# Side-chain choices for a minibinder against a pyridoxamine 5'-phosphate oxidase domain protein

A site that mixes aromatic rings with charged loops poses a double problem: a binder must cover nonpolar surface while giving any polar group it buries a substitute for water. The target here, a pyridoxamine 5'-phosphate oxidase N-terminal domain-containing protein, presents such a mixture.

Target sequence: MEKLTDDAKQLLRRPVHGWATTVRPDGSLHSTVVWVDVDGDDVVFNTAVGRAKEKHLRANPQVSVSVLDPEDAFHLVSVSGVARLELEGADRVIDGLANKYLGVDTYPYRQPGEQRITVRVTPDKVIFSPGG

The starting design is a 78-residue minibinder with three helices: SPSNASPAETRALVRQIEQGMERLLFLIFLDPKATPAEVQAKIHRERERIDAMVEANGPKNPALREAKEDFDDQFFDH

In silico complex, binder last:
């Protein structure tokens, strides 16, 4: 288990977009854009029940999450580990992410009948480049 | 019924959707001036353009529907 350094956490706390990669049933990779944050030593993002990445993670919890600083392509953090899917508190998590990224109190793009779910990753491996 | 795009027209329309996705990915990850709110607005505007394109060219066209579904999965999952 590798831990995020304070510098890696600082990048993850910025409202920069992340890239989450999950494993399809056939073993191929699926990559999508996500909002990310840090909670203690964990990387978190949020999705909805029924999305492709949520189904993938239920079948195979291996996940990679990467963040790149748009001002410096060599300033980046990438984590991989075993995801935990958390229903409890997920609405609070997506609202917090909407506040971080959009500056609003509640996530404005919920669809009718949508159930949010948090993906929590305690890193097994961390790649951090401080840029230059 | 809506006019169905030919196979060649379908490939061109799918490529236009893919090019829009590529531009959004560049904006999201490589444009330091783009704010998250501007990114979100551009994603929604591109979705509207794709919806109109699919409707005009055969909403039952499997390749166009698949390309729209890929766009939605890529960008409307946060």
């Amino acid at each position: 288990m590798e831990k995020l350094t304070d510098d890696a956490k600082q990048l993850l706390r910025r409202p920069v977009h992340g890239w989450a990669t999950t494993v399809r049933p056939d073993g191929s990779l699926h990559s999508t854009v996500v909002w990310v944050d840090v909670d203690g030593d964990d990387v978190v993002f949020n999705t909805a029940v029924g999305r492709a990445k949520e189904k993938h993670l239920r079948a195979n919890p291996q996940v990679s999450v990467s963040v790149l600083d748009p001002e410096d392509a060599f300033h980046l953090v990438s984590v991989s580990g075993v995801a935990r899917l958390e229903l409890e508190g997920a609405d609070r998590v997506i609202d917090g992410l909407a506040n971080k990224y959009l500056g609003v109190d509640t996530y404005p793009y919920r669809q009718p009948g949508e159930q949010r779910i948090t993906v929590r990753v305690t890193p097994d491996k961390v790649i951090f480049s401080p840029g230059g | 019924s809506p006019s169905n795009a030919s196979p060649a027209e379908t490939r061109a329309l799918v490529r236009q959707i893919e090019q829009g996705m590529e531009r959004l990915l560049f904006l999201i990850f490589l444009d330091p001036k783009a704010t998250p709110a501007e990114v979100q607005a551009k994603i929604h505007r591109e979705r509207e353009r794709i919806d109109a394109m699919v409707e005009a060219n055969g909403p039952k066209n499997p390749a166009l529907r698949e390309a729209k579904e890929d766009f939605d999965d890529q960008f409307f999952d946060h």

In the starting model, binder helix 1 lies against target H17, W19 and V33, and helix 2 meets target Y101, L102 and Y109. The end of helix 3 and the tail run past target V33 and W35 and reach the basic pair R51 and K53. All structures and outcomes here come from computation rather than measurement. Each variant is made from, and compared with, the working design, meaning the best one so far.

Variant 1. For this binder, P36->Y/D73->L is predicted to hinder binding. P36, in binder helix 2, rests against target Y101, while D73 in helix 3 hydrogen-bonds to target H30. The variant cannot be placed reliably on the target, so its contacts are unknown. Tyrosine may be too bulky for the proline's place, and a leucine side chain cannot hydrogen-bond, but the two effects cannot be separated.

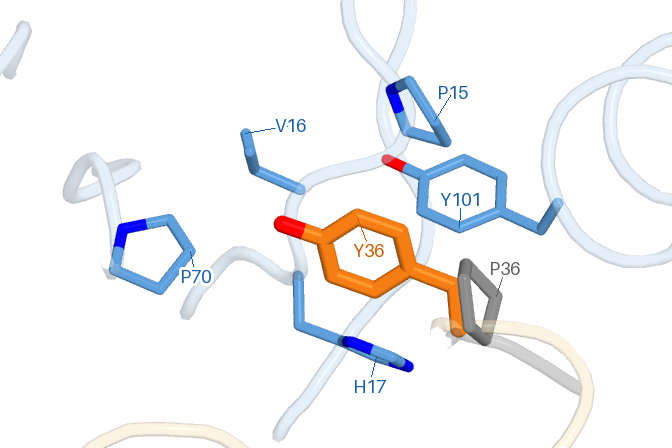
P36->Y near target P15, H17, P70 and Y101, with the old side chain in gray, the new one in orange and target residues in blue. The close-ups each come from a single predicted structure, whose polar contacts are dashed; some don't hold up in repeat predictions, and the text doesn't count them.

Variant 2. For the binder carrying Q40->N, modelled association with the target is on par with the working design. Q40, in helix 2, lies against target L102 and Y109. The shorter asparagine keeps L102, gives up Y109 and hydrogen-bonds to target H17 and W35. Other contacts shift too, and the gains and losses appear to cancel. The starting design stays.

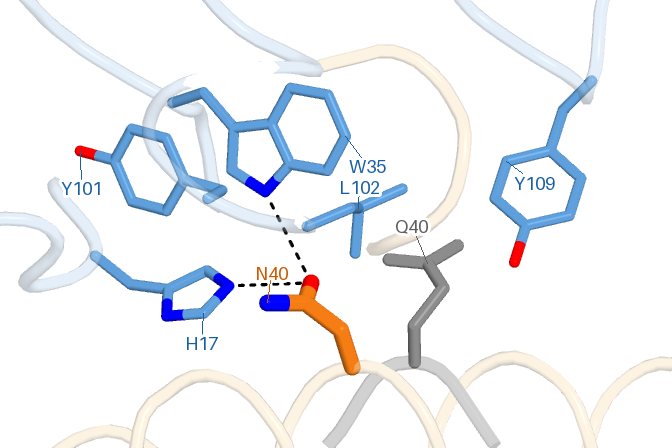
Q40->N among target H17, W35, Y101, L102 and Y109.

Variant 3. With D77->Q/H78->D in place, the binder is predicted to match the working design. In the binder's tail, D77 forms salt bridges with target R51 and K53 and a hydrogen bond to T47, while H78 leans on target W35. Q77 instead touches target Y109 and makes a backbone hydrogen bond to R51, and D78 meets target Q111. Binder D73 picks up contacts with R51 and K53, which may offset the losses. Neither mutation is kept.

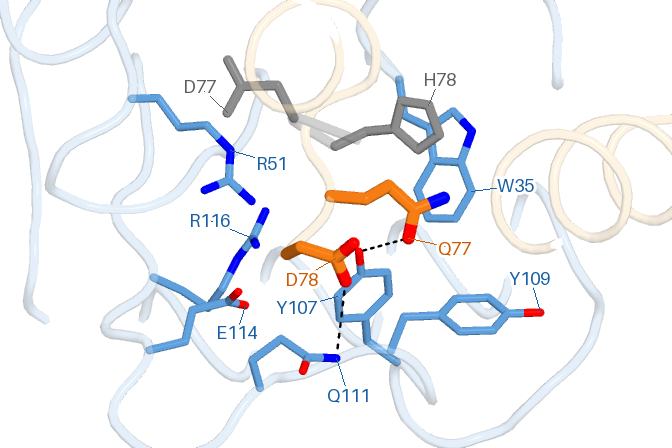
D77->Q/H78->D with target W35, R51, Y109, Q111 and R116.

Variant 4. The F76->E/D77->Y mutations leave predicted affinity about unchanged. F76, at the end of helix 3, only grazes target R51. E76 takes over the former partners of binder D77, bonding to target T47, R51 and K53, while Y77 settles against target W35. The acidic role seems to move one residue along without net benefit, and the pair is set aside.

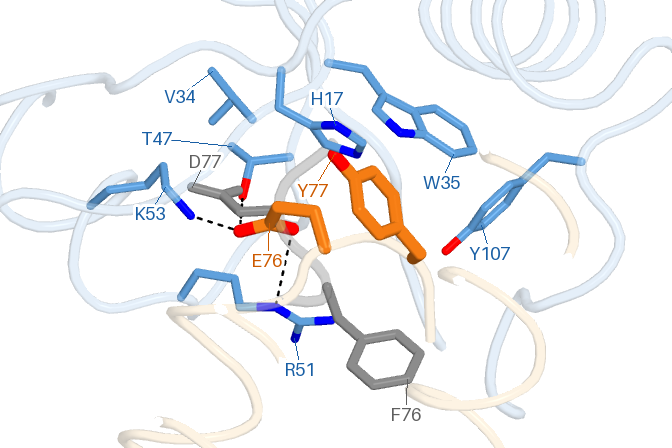
F76->E/D77->Y with target W35, T47, R51, K53 and Y107, the old binder laid onto the new pose.

Variant 5. For this binder, L25->Q is computed to be binding-neutral. L25, in helix 1, sits against the ring of target W19, which the polar glutamine hardly reaches. This suggests that the contact contributes only modestly. Leucine stays.

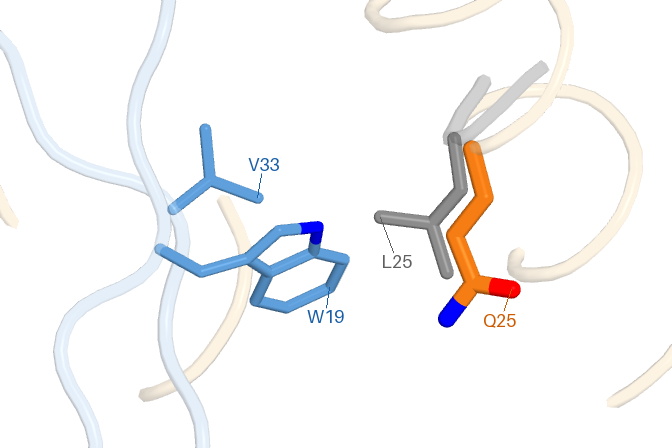
L25->Q beside target W19 and V33.

Variant 6. For the binder carrying D77->Q alone, predicted association is level with the working design. The tail aspartate's bonds to target T47, R51 and K53 disappear, and glutamine finds no lasting partner. Salt bridges near solvent often barely repay the cost of taking water from their charges, which may be the case here. The mutation is not kept.

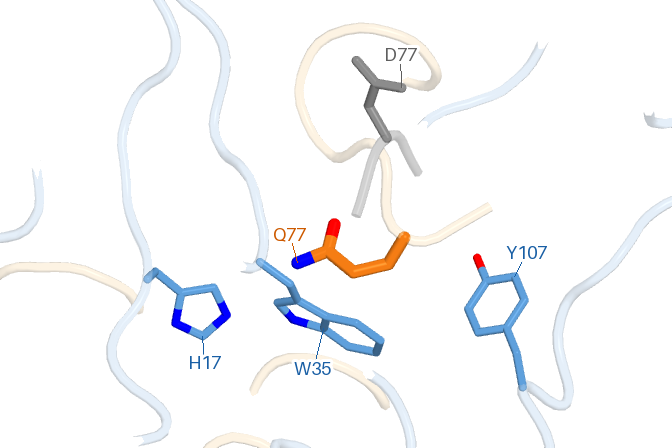
D77->Q with target H17, W35 and Y107, the old binder laid onto the new pose.

Variant 7. With P32->R in place, the binder is predicted to underperform the working design. P32, in the loop after helix 1, nestles against target P70 and E71. Arginine might seem suited to the acidic residues there, yet the variant yields no trustworthy bound structure. One inference is that the loop needs proline's compactness or rigidity more than a complementary charge.

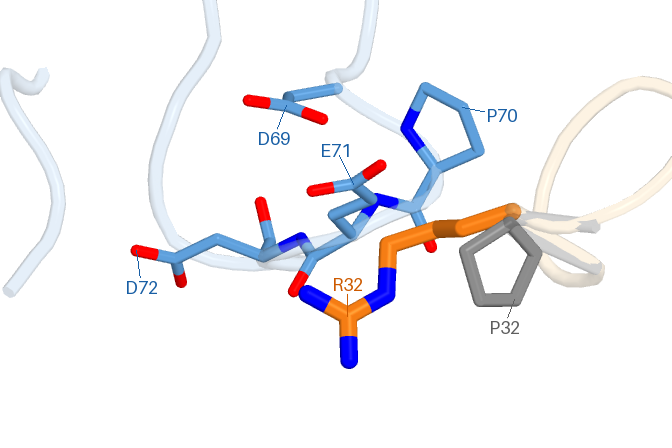
P32->R near target D69, P70, E71 and D72, the variant laid onto the earlier design's pose.

Variant 8. The F26->K/D77->G mutations greatly boost predicted affinity for the target. Position 26, in helix 1, has no consistent target contact as either residue. In the tail, G77 gives up the salt bridges and uses its backbone to hydrogen-bond to target T47 and K53. Binder A37 and Q40 gain contacts with target L102 and W35 respectively, while helix 1 and the following loop lose some packing. Glycine may let the tail bend closer to the target, and lysine may suit an exposed position better than phenylalanine, but neither is tested alone. This variant becomes the working design.

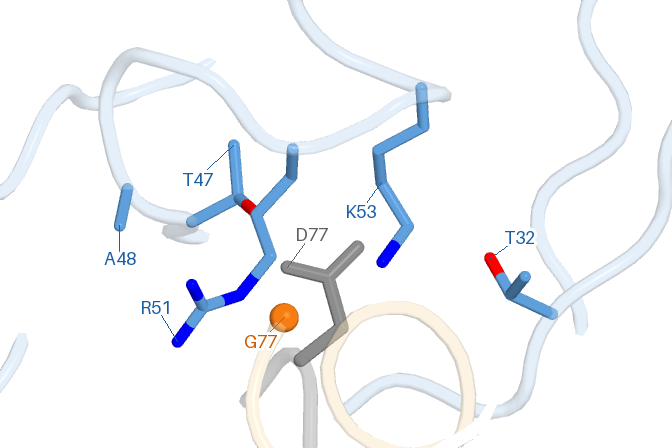
D77->G with target T32, T47, A48, R51 and K53.

Variant 9. For this binder, H44->V is expected to be binding-neutral. Histidine and valine both lie against target Y109 from helix 2, so the contact apparently does not require an imidazole ring. The working design retains H44.

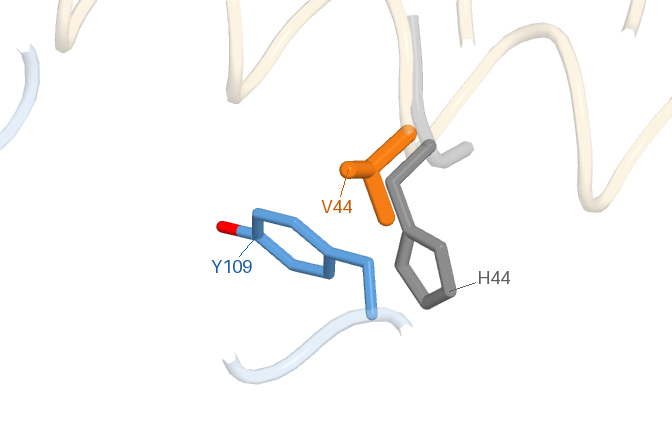
H44->V beside target Y109.

Variant 10. For the binder carrying R47->S, modelled association is disfavored relative to the working design. Binder R47, in helix 2, hydrogen-bonds to the backbone of target Y109 and lies along Q111, despite the nearby positive charge of target R51. Serine holds neither contact, and binder A37 also parts from target L102. In this design, arginine's reach seems to outweigh any repulsion.

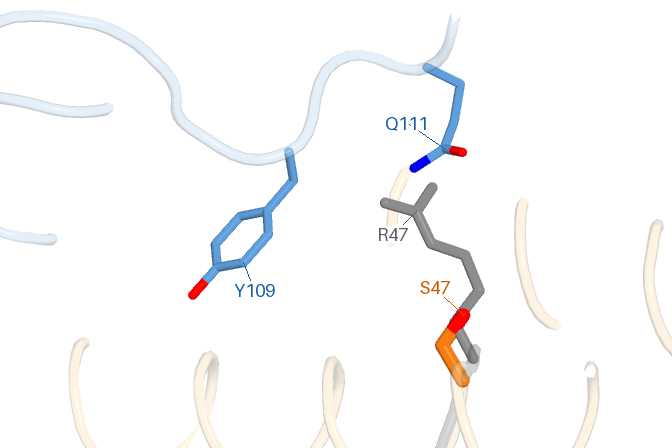
R47->S with target Y109 and Q111.

Variant 11. With R47->Q in place, the binder is predicted to underperform the working design. Glutamine is longer than serine but only brushes target Q111 and misses the Y109 backbone. Binder H78 also loses target Y107, and binder A37 loses L102, so part of the cost may arise away from the mutation. R47 stays.

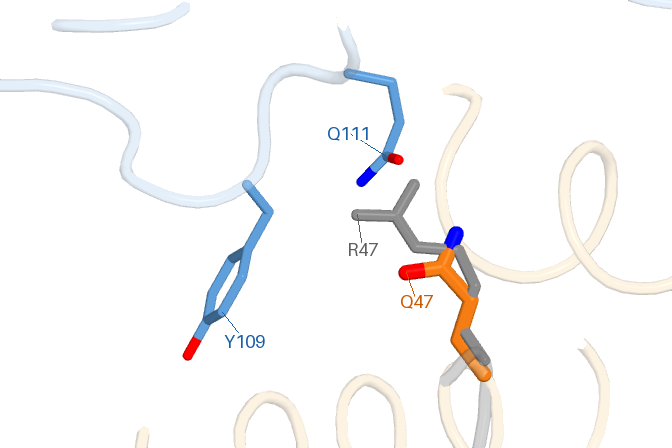
R47->Q with target Y109 and Q111.

Variant 12. The H78->L mutation severely compromises predicted affinity. In the working design, the terminal histidine lies against target W35 and Y107, hydrogen-bonds to Y107 and pairs its backbone with target N46. Leucine is left with a backbone hydrogen bond to Y107, and binder R47 and F76 lose hydrogen bonds to target Y109 and R116 respectively. A flat, polar ring probably anchors this version of the tail. Since H78->D is tolerated alongside D77->Q in variant 3, that role may depend on the surrounding sequence.

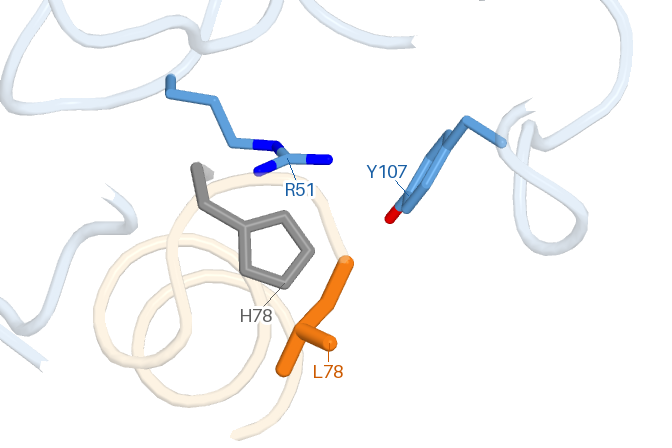
H78->L with target R51 and Y107, the old binder laid onto the new pose.

Variant 13. For this binder, F29->Q is predicted to hinder binding strongly. From helix 1, F29 covers a patch formed by target H17, W19 and V33, whereas glutamine makes no persistent contact. A flexible, polar amide is probably a poor substitute for a broad nonpolar ring on this surface. F29 stays.

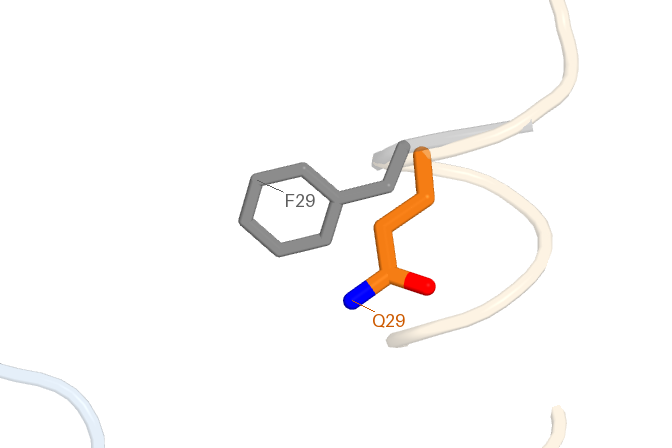
F29->Q, the old binder laid onto the new pose, with no target residue close enough to be drawn.

Variant 14. For the binder carrying G20->I, computed association is favored over the working design. Neither residue makes lasting contact with the target, so the contacts do not explain the gain. Position 20 lies within helix 1, and replacing a flexible glycine may steady that helix. The mutation joins the working design.

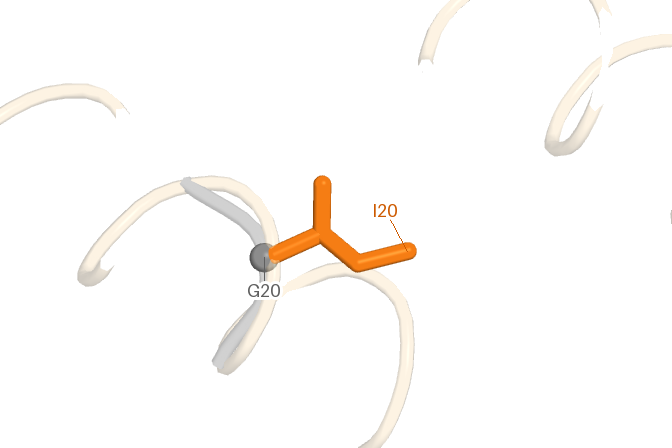
G20->I, with no target residue close enough to be drawn.

Variant 15. With I43->A in place, the binder is predicted to outperform the working design. This helix 2 position has no stable target contact before or after, but binder P36 now reaches target H17, and binder D73 lies against target K53. Alanine is smaller and favors helices, so it may let the binder settle differently, an indirect effect at most. The mutation is carried forward.

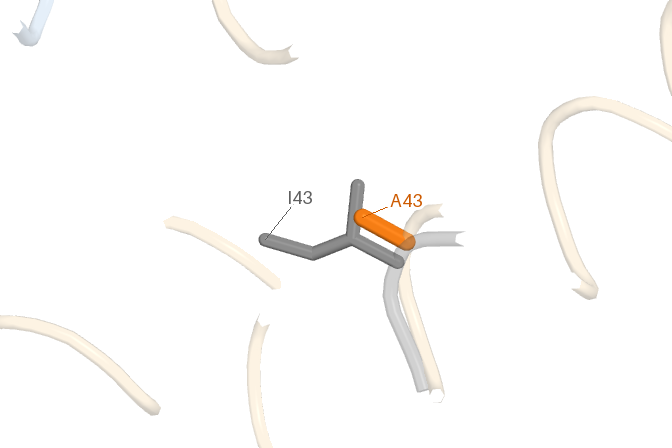
I43->A, with no target residue near enough to be shown.

Variant 16. The A41->V mutation spares predicted affinity for the target. Both side chains merely skim target Y109 from helix 2, and binder Q40 slips away from target L102 at no evident cost. The added bulk seems to find nothing to fill, and alanine stays.

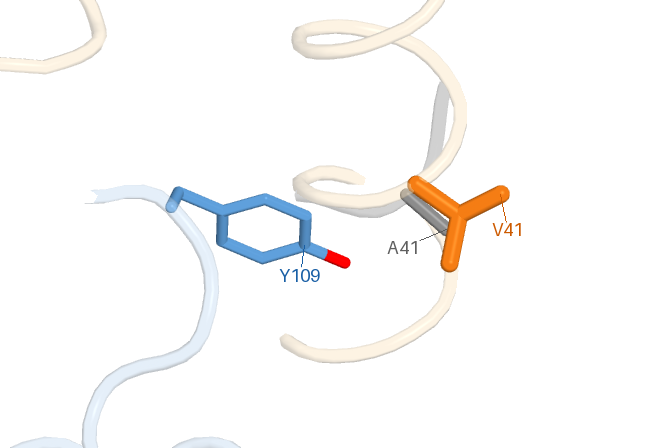
A41->V beside target Y109.

Variant 17. For this binder, R47->Q is now predicted to be binding-neutral. As in variant 11, glutamine loses the hydrogen bond to the target Y109 backbone and scarcely meets Q111, but this time no contacts are lost elsewhere. With G20->I and I43->A present, the interface may depend less on the arginine. The working design keeps R47.

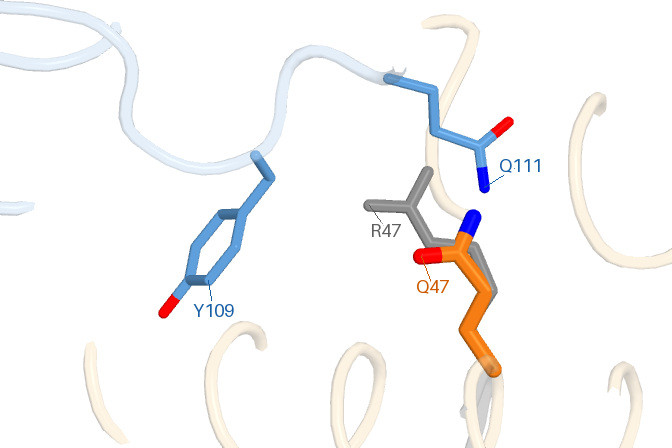
R47->Q near target Y109 and Q111.

The best design overall is variant 15, which carries G20->I/F26->K/I43->A/D77->G and is predicted to bind far better than the start: SPSNASPAETRALVRQIEQIMERLLKLIFLDPKATPAEVQAKAHRERERIDAMVEANGPKNPALREAKEDFDDQFFGH

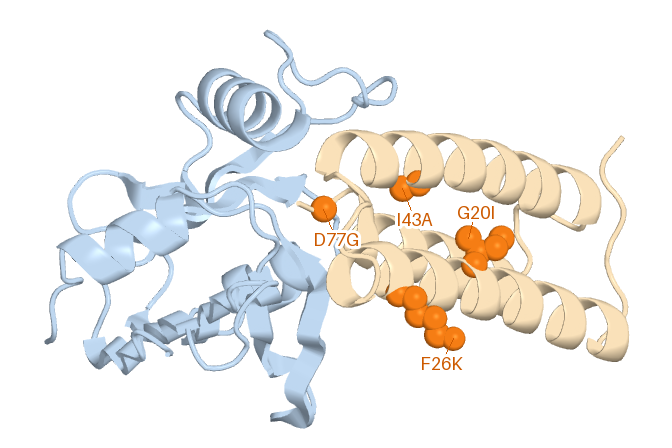
The whole final complex, with the target in pale blue, the binder in pale orange and the side chains that differ from the start as orange spheres.

Against this target, the predictions favor two ring-bearing anchors: binder F29 on target H17, W19 and V33, and binder H78, which in the final model contacts target W35, I94 and Y107. A polar amide at the first or an aliphatic side chain at the second brings the largest predicted losses. They also favor glycine at binder position 77, bonding through its backbone to target T47 and K53, together with lysine at binder position 26. An acid at 77 appears dispensable despite its basic neighbors on the target.

Binder position 47 is safest as arginine, reaching the target Y109 backbone, although glutamine matches it in the final background. Binder positions 25, 40, 41 and 44 tolerate the substitutions tried without gaining from them. Away from direct contact, the predictions prefer isoleucine to glycine at 20 and alanine to isoleucine at 43. They argue against replacing binder P32 with arginine, shortening R47 to serine, or combining tyrosine at 36 with leucine at 73, where the final model has an aspartate bonded to target H30 and K53.